Minibinder substitutions against Schistosoma LRP2-binding protein

The binder covers a helical surface of LRP2-binding protein from Schistosoma, where a hydrophobic patch is bordered by charged and polar side chains. All structures and outcomes here are computational predictions, not experimental measurements.

Target sequence: MYLYGIGVKENCDNALFCLSEASARGSLYAKANLIYFYYRRKMFTNVCYLASRMVTCDNFVTTSECIQTFQYRAMSMACFLYALCLKSGKGVQKNELLADQLFSKSVEWDPSLAARYVNLVIAGEL

Starting binder: SEEELKEMIMDLLRMAFRLIELIESGKLSKEEEKEAEEILEILAEEADVYENILEAVRRRRRASQ

Predicted starting complex, target first:
Amino acid sequence: MYLYGIGVKENCDNALFCLSEASARGSLYAKANLIYFYYRRKMFTNVCYLASRMVTCDNFVTTSECIQTFQYRAMSMACFLYALCLKSGKGVQKNELLADQLFSKSVEWDPSLAARYVNLVIAGEL
Amino acid sequence: SEEELKEMIMDLLRMAFRLIELIESGKLSKEEEKEAEEILEILAEEADVYENILEAVRRRRRASQ
């Protein structure tokens, strides 16, 4: 499960603050987890604002395959969650064609994550 | 191949969306709704299988480095 280990109110607030600070510093993985957090709280305008800027990024500088794996996963998460918003018209004007393209990009970035997220869609968790 | 799995994942997602939309439309009989939900469970099982295969491929790739 890609969920942040948040189970207590104080821990949730602290986690959100830490993710916000890391996101401001340009961390793609922190941004993706922040987008996920906003999606779960149904803050779809925030999801679309952050995700729309992130999914257009296709140029990474990395020195580690480990870091690259997390960057790919981050891009996959952002694409999938933004696509969900576009498909349903939540926080953004409905656009099913762009949504399908972004679902496909999510699969390309990290197909294992995308498969997990398909399961979450079916379960009603997304 | 991994490329085939990516295509299968997209097909699963599209089929899942069509079934969910059908259920939410309110146009299905009670029997049809039950059948659609059973198909969704099968799609979920297939998605889980594909995830596990892809994680195993990733694990082998790391071990070879």

The binder's first helix lays Ile9, Met10, Leu13 and Phe17 across target residues including Phe103, Val107, Pro111 and Val118. Its second helix runs past target Ser112, Arg116, Asn119 and Ile122. Substitutions always refer to the 65-residue binder; Glu65 and all higher-numbered residues belong to the target. Each design is built on and compared with the running best, initially the starting binder.

Design 1. Asp48Ser + Glu51Lys + Leu54Ala scores far below the starting binder. The model finds no reliable pose. Glu51 lies against target Arg116, so lysine may bring repulsion, while alanine offers Pro111 and Ser112 less surface than leucine. The effects cannot be separated here.

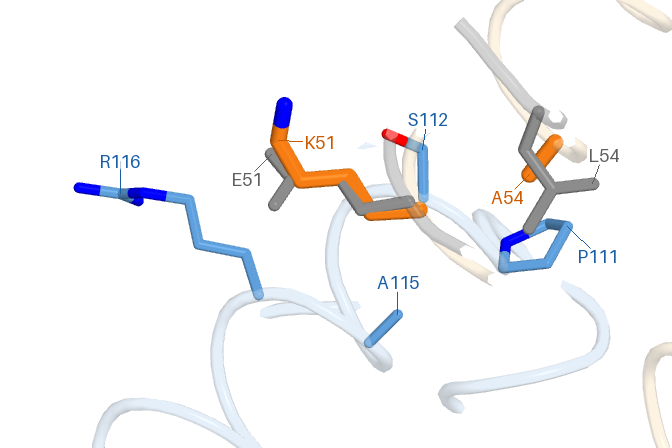
Glu51Lys and Leu54Ala near target Pro111, Ser112 and Arg116, with old side chains gray, new ones orange and target residues blue. Each close-up shows one of several predicted models, with close polar atoms joined by dashes; the text counts only contacts that most of the models share.

Design 2. Met10Val + Leu13Val + Phe17Tyr is predicted to be severely damaging, and the binder's placement becomes uncertain. All three original residues pack against target Phe103. The valines shorten that hydrophobic face and suit a helix less well, while tyrosine adds a hydroxyl that may be hard to accommodate.

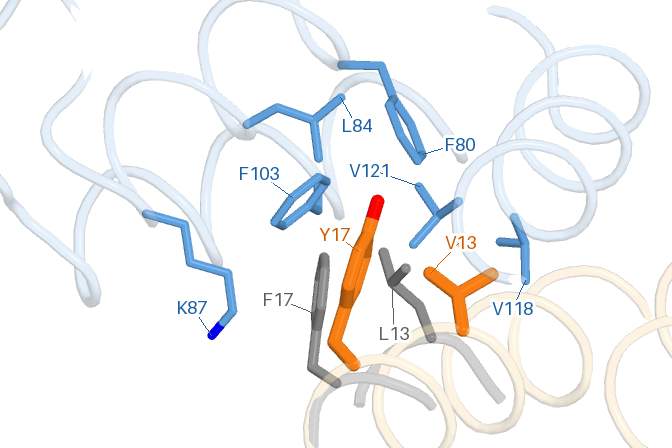
Phe17Tyr and Leu13Val, overlaid on the earlier pose, with target Phe80, Leu84, Phe103 and Val118.

Design 3. Ala47Leu + Asp48Ser + Leu54Ala is strongly favored by the calculation and becomes the running best. Where Ala47 meets only Val118, leucine also reaches Ala115 and Asn119. Ser48 hydrogen-bonds to Asn119, which aspartate only grazes, and Ala54 retains Pro111 and Ser112. Design 1 shares two of these substitutions, so the gap between them points to adding Leu47, keeping Glu51, or both.

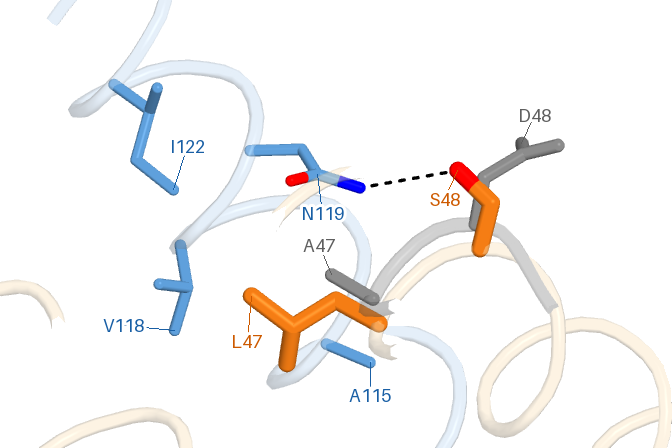
Ala47Leu and Asp48Ser beside target Ala115, Val118, Asn119 and Ile122.

Design 4. With Glu21Asp + Glu51Lys + Arg61Lys, predicted affinity is much lower. Asp21 keeps the salt bridge to Lys87, and position 61 has no lasting target contact. Lys51 loses a backbone hydrogen bond to Ser112 and places positive charge beside Arg116, making it the likeliest cause. The bridge from binder Glu55 to Arg73 also disappears.

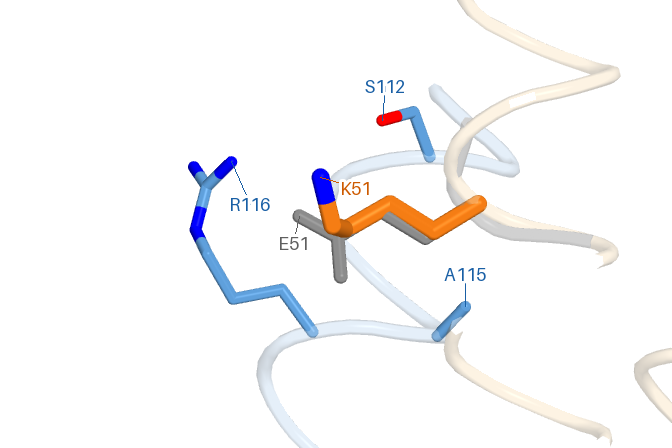
Glu51Lys beside target Ser112, Ala115 and Arg116.

Design 5. The calculation strongly disfavors Leu13Ile + Phe17Leu + Arg58Lys. Ile13 gives up Phe103 for Ala114, and Leu17 no longer reaches Leu84 or Val121, suggesting a less filled hydrophobic patch. Lys58 gains a salt bridge to Asp110 and a hydrogen bond to Ser112, but binder Glu51 and Glu55 lose their bonds to Ser112 and Arg73.

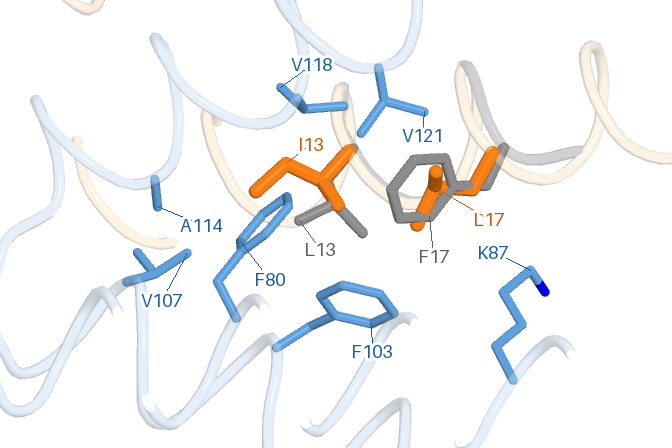
Phe17Leu and Leu13Ile with target Phe103, Ala114, Val118 and Val121.

Design 6. Ala44Asn + Glu51Leu + Arg62Ser scores far below the running best, with no dependable pose. Arg62 only brushes the target, so suspicion rests on the other two. Asparagine may crowd the close approach to Asn119 and Ile122, and leucine removes the negative charge beside Arg116.

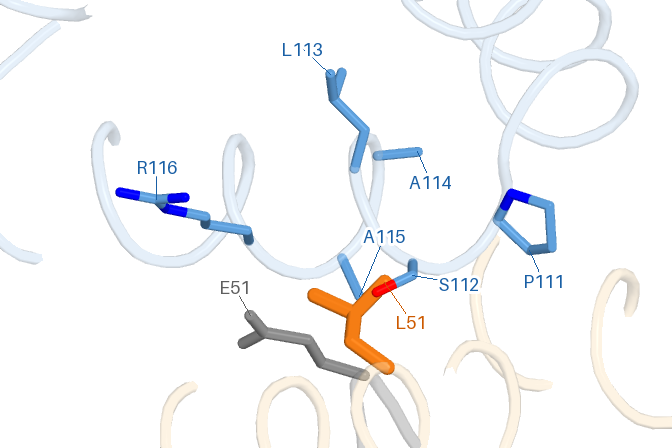
Glu51Leu, overlaid on the earlier pose, near target Ser112, Ala115 and Arg116.

Design 7. Leu13Arg + Glu21Asp + Ala44Ser is predicted to be highly damaging. The model produces no convincing complex. Leu13 sits against Phe103 and Val118, and burying arginine's charge there is probably costly enough to obscure whatever the two milder substitutions do.

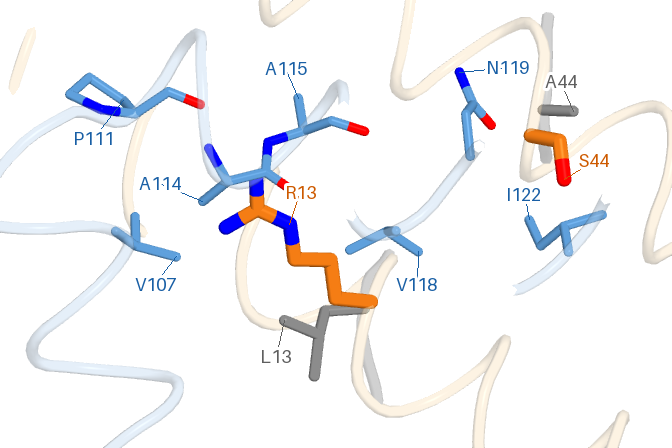
Leu13Arg and Ala44Ser, overlaid on the earlier pose, with target Val118, Asn119 and Ile122.

Design 8. Predicted affinity is far lower for Phe17Leu + Glu21Pro + Arg62Gln. Leu17 again misses Leu84 and Val121. Pro21 abandons the salt bridge to Lys87 and may distort the first helix. A hydrogen bond from Gln62 to Thr69 and a bridge from binder Glu51 to Arg116 appear, while Glu55 loses its bridge to Arg73.

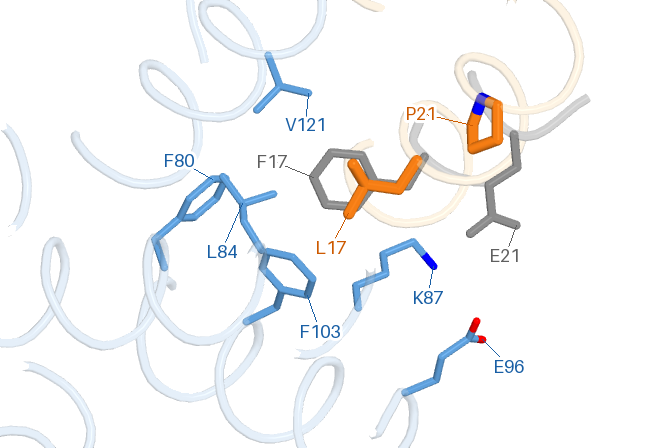
Phe17Leu and Glu21Pro near target Leu84, Lys87, Glu96 and Phe103.

Design 9. Leu47Pro + Ala54Tyr + Glu55Asp is heavily disfavored by the calculation, which leaves the pose unresolved. Proline removes leucine's packing on Ala115, Val118 and Asn119 and probably kinks the second helix. Tyrosine may be too bulky against Pro111, and aspartate has less reach toward Arg73.

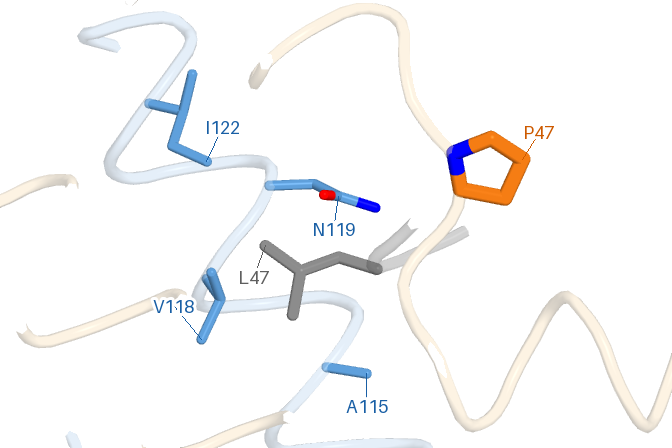
Leu47Pro facing target Ala115, Val118 and Asn119.

Design 10. Ile20Phe + Glu55Thr + Gln65Lys scores far below the running best, and the model cannot place it with confidence. Threonine cannot replace Glu55's salt bridge to Arg73, and phenylalanine may not fit where Ile20 meets Ile122. Binder Gln65 has little contact to lose.

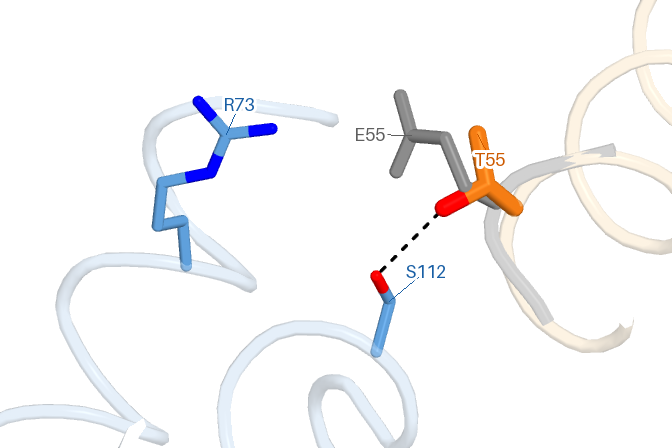
Glu55Thr near target Arg73 and Ser112.

Design 11. Phe17Ile + Arg58Lys + Gln65Tyr is predicted to be very damaging. Like leucine, Ile17 keeps Lys87 and Phe103 but loses Leu84 and Val121, suggesting that the ring's reach matters. Lys58 repeats the polar gains of design 5, with the same losses at binder Glu51 and Glu55. Tyr65 stays peripheral.

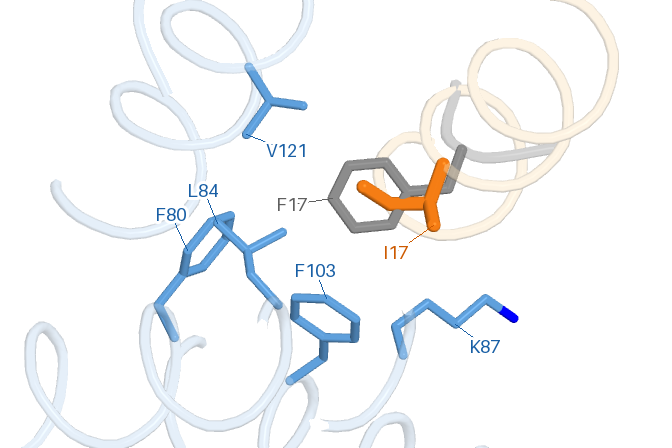
Phe17Ile among target Leu84, Lys87, Phe103 and Val121.

Design 12. Glu7Arg + Ala44Ser + Ile53Glu is predicted to be advantageous and becomes the running best. Ser44 keeps the backbone hydrogen bond to Asn119 and adds another, though it no longer packs against Ile122. Binder Ile20 also picks up Val121. The extra bond is a plausible explanation, but positions 7 and 53, which lack persistent target contacts, may contribute indirectly. Ala44Ser also appears in design 7, strengthening the suspicion of Arg13 there.

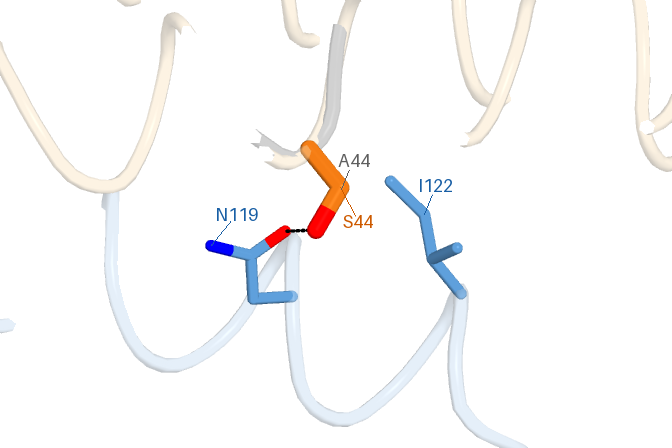
Ala44Ser beside target Asn119 and Ile122.

Design 13. For Lys6His + Glu21Asp + Leu47His, predicted affinity is much lower. The binder has no well-defined position. Mostly neutral histidine is probably a poor replacement for Lys6, which bridges to Glu108 and packs along Val107 and Pro111. At position 47 it brings a polar ring to a largely hydrophobic contact.

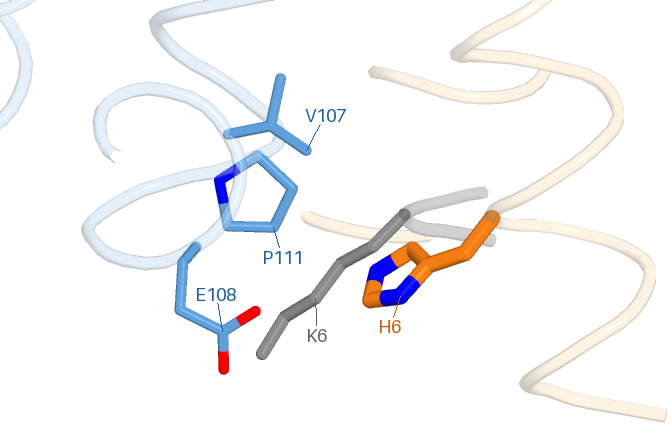
Lys6His, overlaid on the earlier pose, near target Val107, Glu108 and Pro111.

Design 14. The calculation strongly disfavors Lys6Leu + Ser44Phe + Tyr50Phe and yields no trustworthy pose. Leucine cannot form the bridge to Glu108. Phenylalanine removes the serine hydroxyl next to Asn119 and probably crowds that spot. Tyr50 has no regular contact with the target.

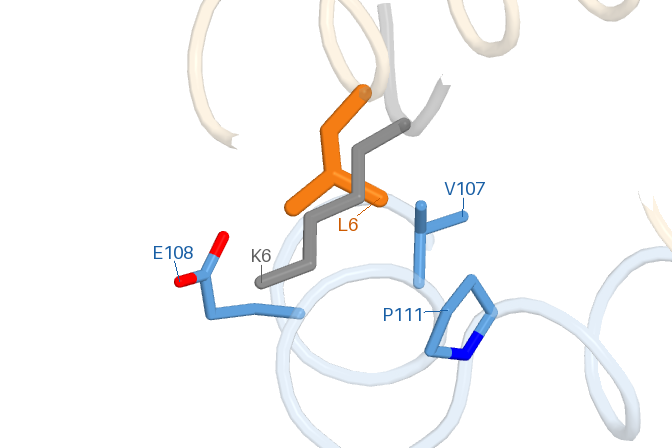
Lys6Leu, overlaid on the earlier pose, near target Val107, Glu108 and Pro111.

Design 15. Leu5Val + Asp11Ser + Arg61Lys is predicted to be tolerated, scoring about level with the running best, which stays in place. None of these positions engages the target consistently, before or after. Binder Ile20 loses Val121 without evident cost, so that contact seems dispensable.

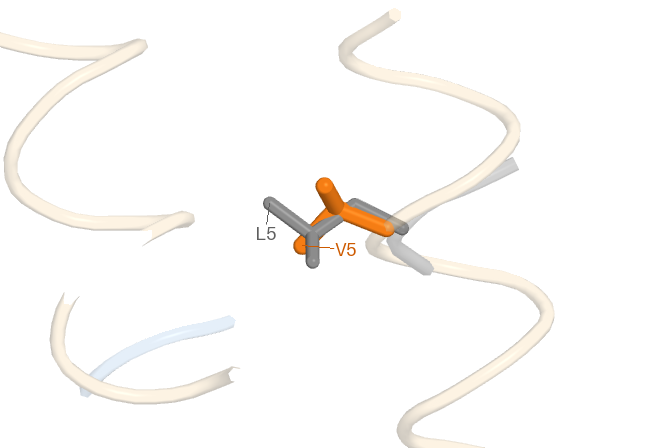
Leu5Val, with no target residue close enough to be drawn.

Design 16. Leu40Lys + Glu51Asn + Arg58Leu scores far below the running best and lacks a reliable pose. Lysine brings charge to the hydrophobic contact with Ile122, and asparagine removes the charge beside Arg116. Leu58 should relieve repulsion from Arg73, but any such benefit is hidden.

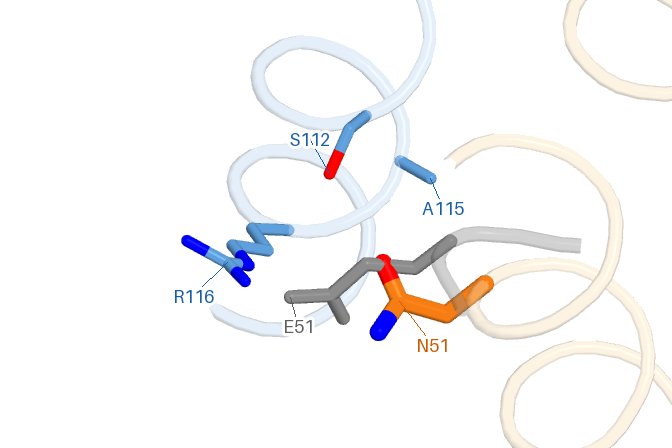
Glu51Asn beside target Ser112, Ala115 and Arg116.

Design 17. Ile9Phe + Leu47Gly + Glu55Phe is predicted to be severely damaging. The model settles on no arrangement. Phenylalanine may overfill Ile9's place among Val107, Pro111 and Ala115. Glycine strips away Leu47's packing and tends to loosen helices, and Phe55 cannot form a salt bridge with Arg73.

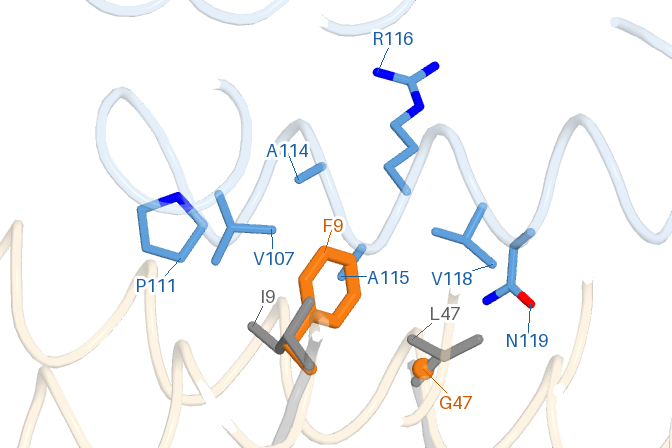
Ile9Phe and Leu47Gly, overlaid on the earlier pose, with target Val107, Pro111, Ala115 and Val118.

Design 18. Met10Gln + Leu40Phe + Leu47Tyr is strongly disfavored by the calculation. The binder adopts a different pose, in which none of the three holds a target contact. The original residues pack against Phe103, Ile122 and Val118 respectively, so added polarity at 10 or bulk at 40 and 47 may dislodge it.

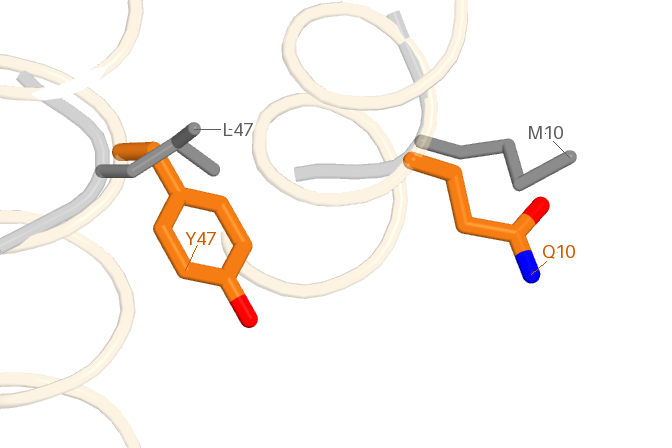
Leu47Tyr and Met10Gln, with the old binder overlaid on the new pose and no target residue close enough to be drawn.

Design 19. Predicted affinity is far lower with Leu47Ile + Glu51Asp + Arg62Asn, and the pose is uncertain. The first two substitutions preserve chemistry but change shape: isoleucine branches nearer the backbone, and aspartate is shorter. This hints at a close fit along target Ser112 to Asn119, though neither is tested alone. Arg62 only skims target Glu65.

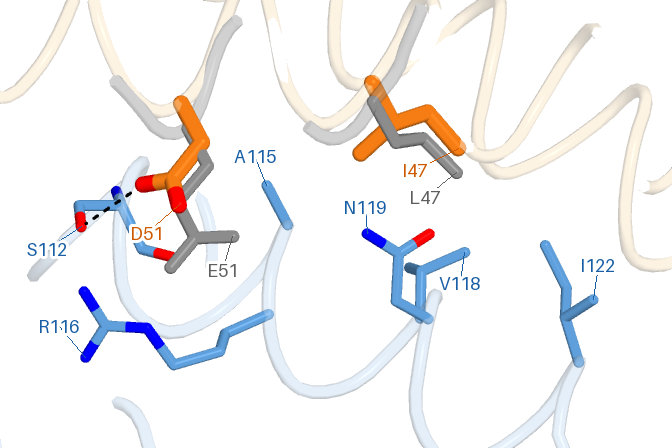
Leu47Ile and Glu51Asp with target Ser112, Arg116, Val118 and Asn119.

The best overall is design 12, which carries Glu7Arg + Ala44Ser + Ala47Leu + Asp48Ser + Ile53Glu + Leu54Ala. It scores far above the starting binder, with a confidently predicted interface.

Final binder: SEEELKRMIMDLLRMAFRLIELIESGKLSKEEEKEAEEILEILSEELSVYENEAEAVRRRRRASQ

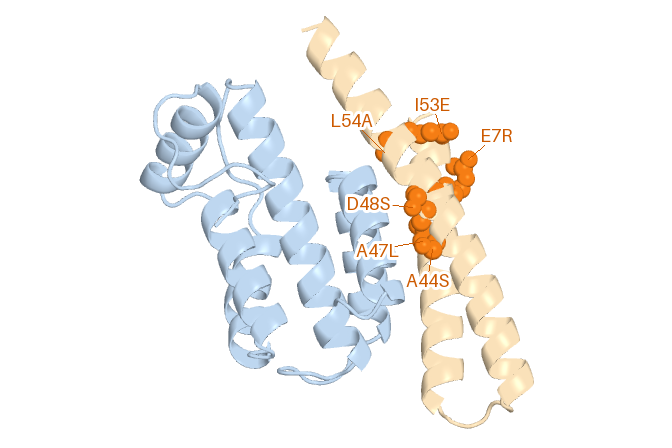
The final complex, with the target pale blue, the binder pale orange and side chains that differ from the start as orange spheres.

The predictions favor a closely fitted hydrophobic center, although every substitution is judged in combination. On the binder, that means Phe17 spanning target Leu84, Phe103 and Val121, Leu13 against Phe103 and Val118, and Leu47 against Ala115 and Val118. Ile9, Met10, Ile20 and Leu40 extend this face, and alanine suffices at 54.

Around it, the predictions favor small hydrogen-bonding side chains, Ser44 and Ser48, facing target Asn119. They also favor complementary charges: binder Lys6 with Glu108, Arg14 with Asp100, Glu21 with Lys87, Glu55 with Arg73, and Glu51 near Arg116. Positions 5, 11 and 61 appear to offer some freedom. The calculation disfavors designs that put charge in the hydrophobic center, proline or glycine in the contacting helices, or new aromatic bulk at snug positions, as well as those that replace Phe17 or Glu51.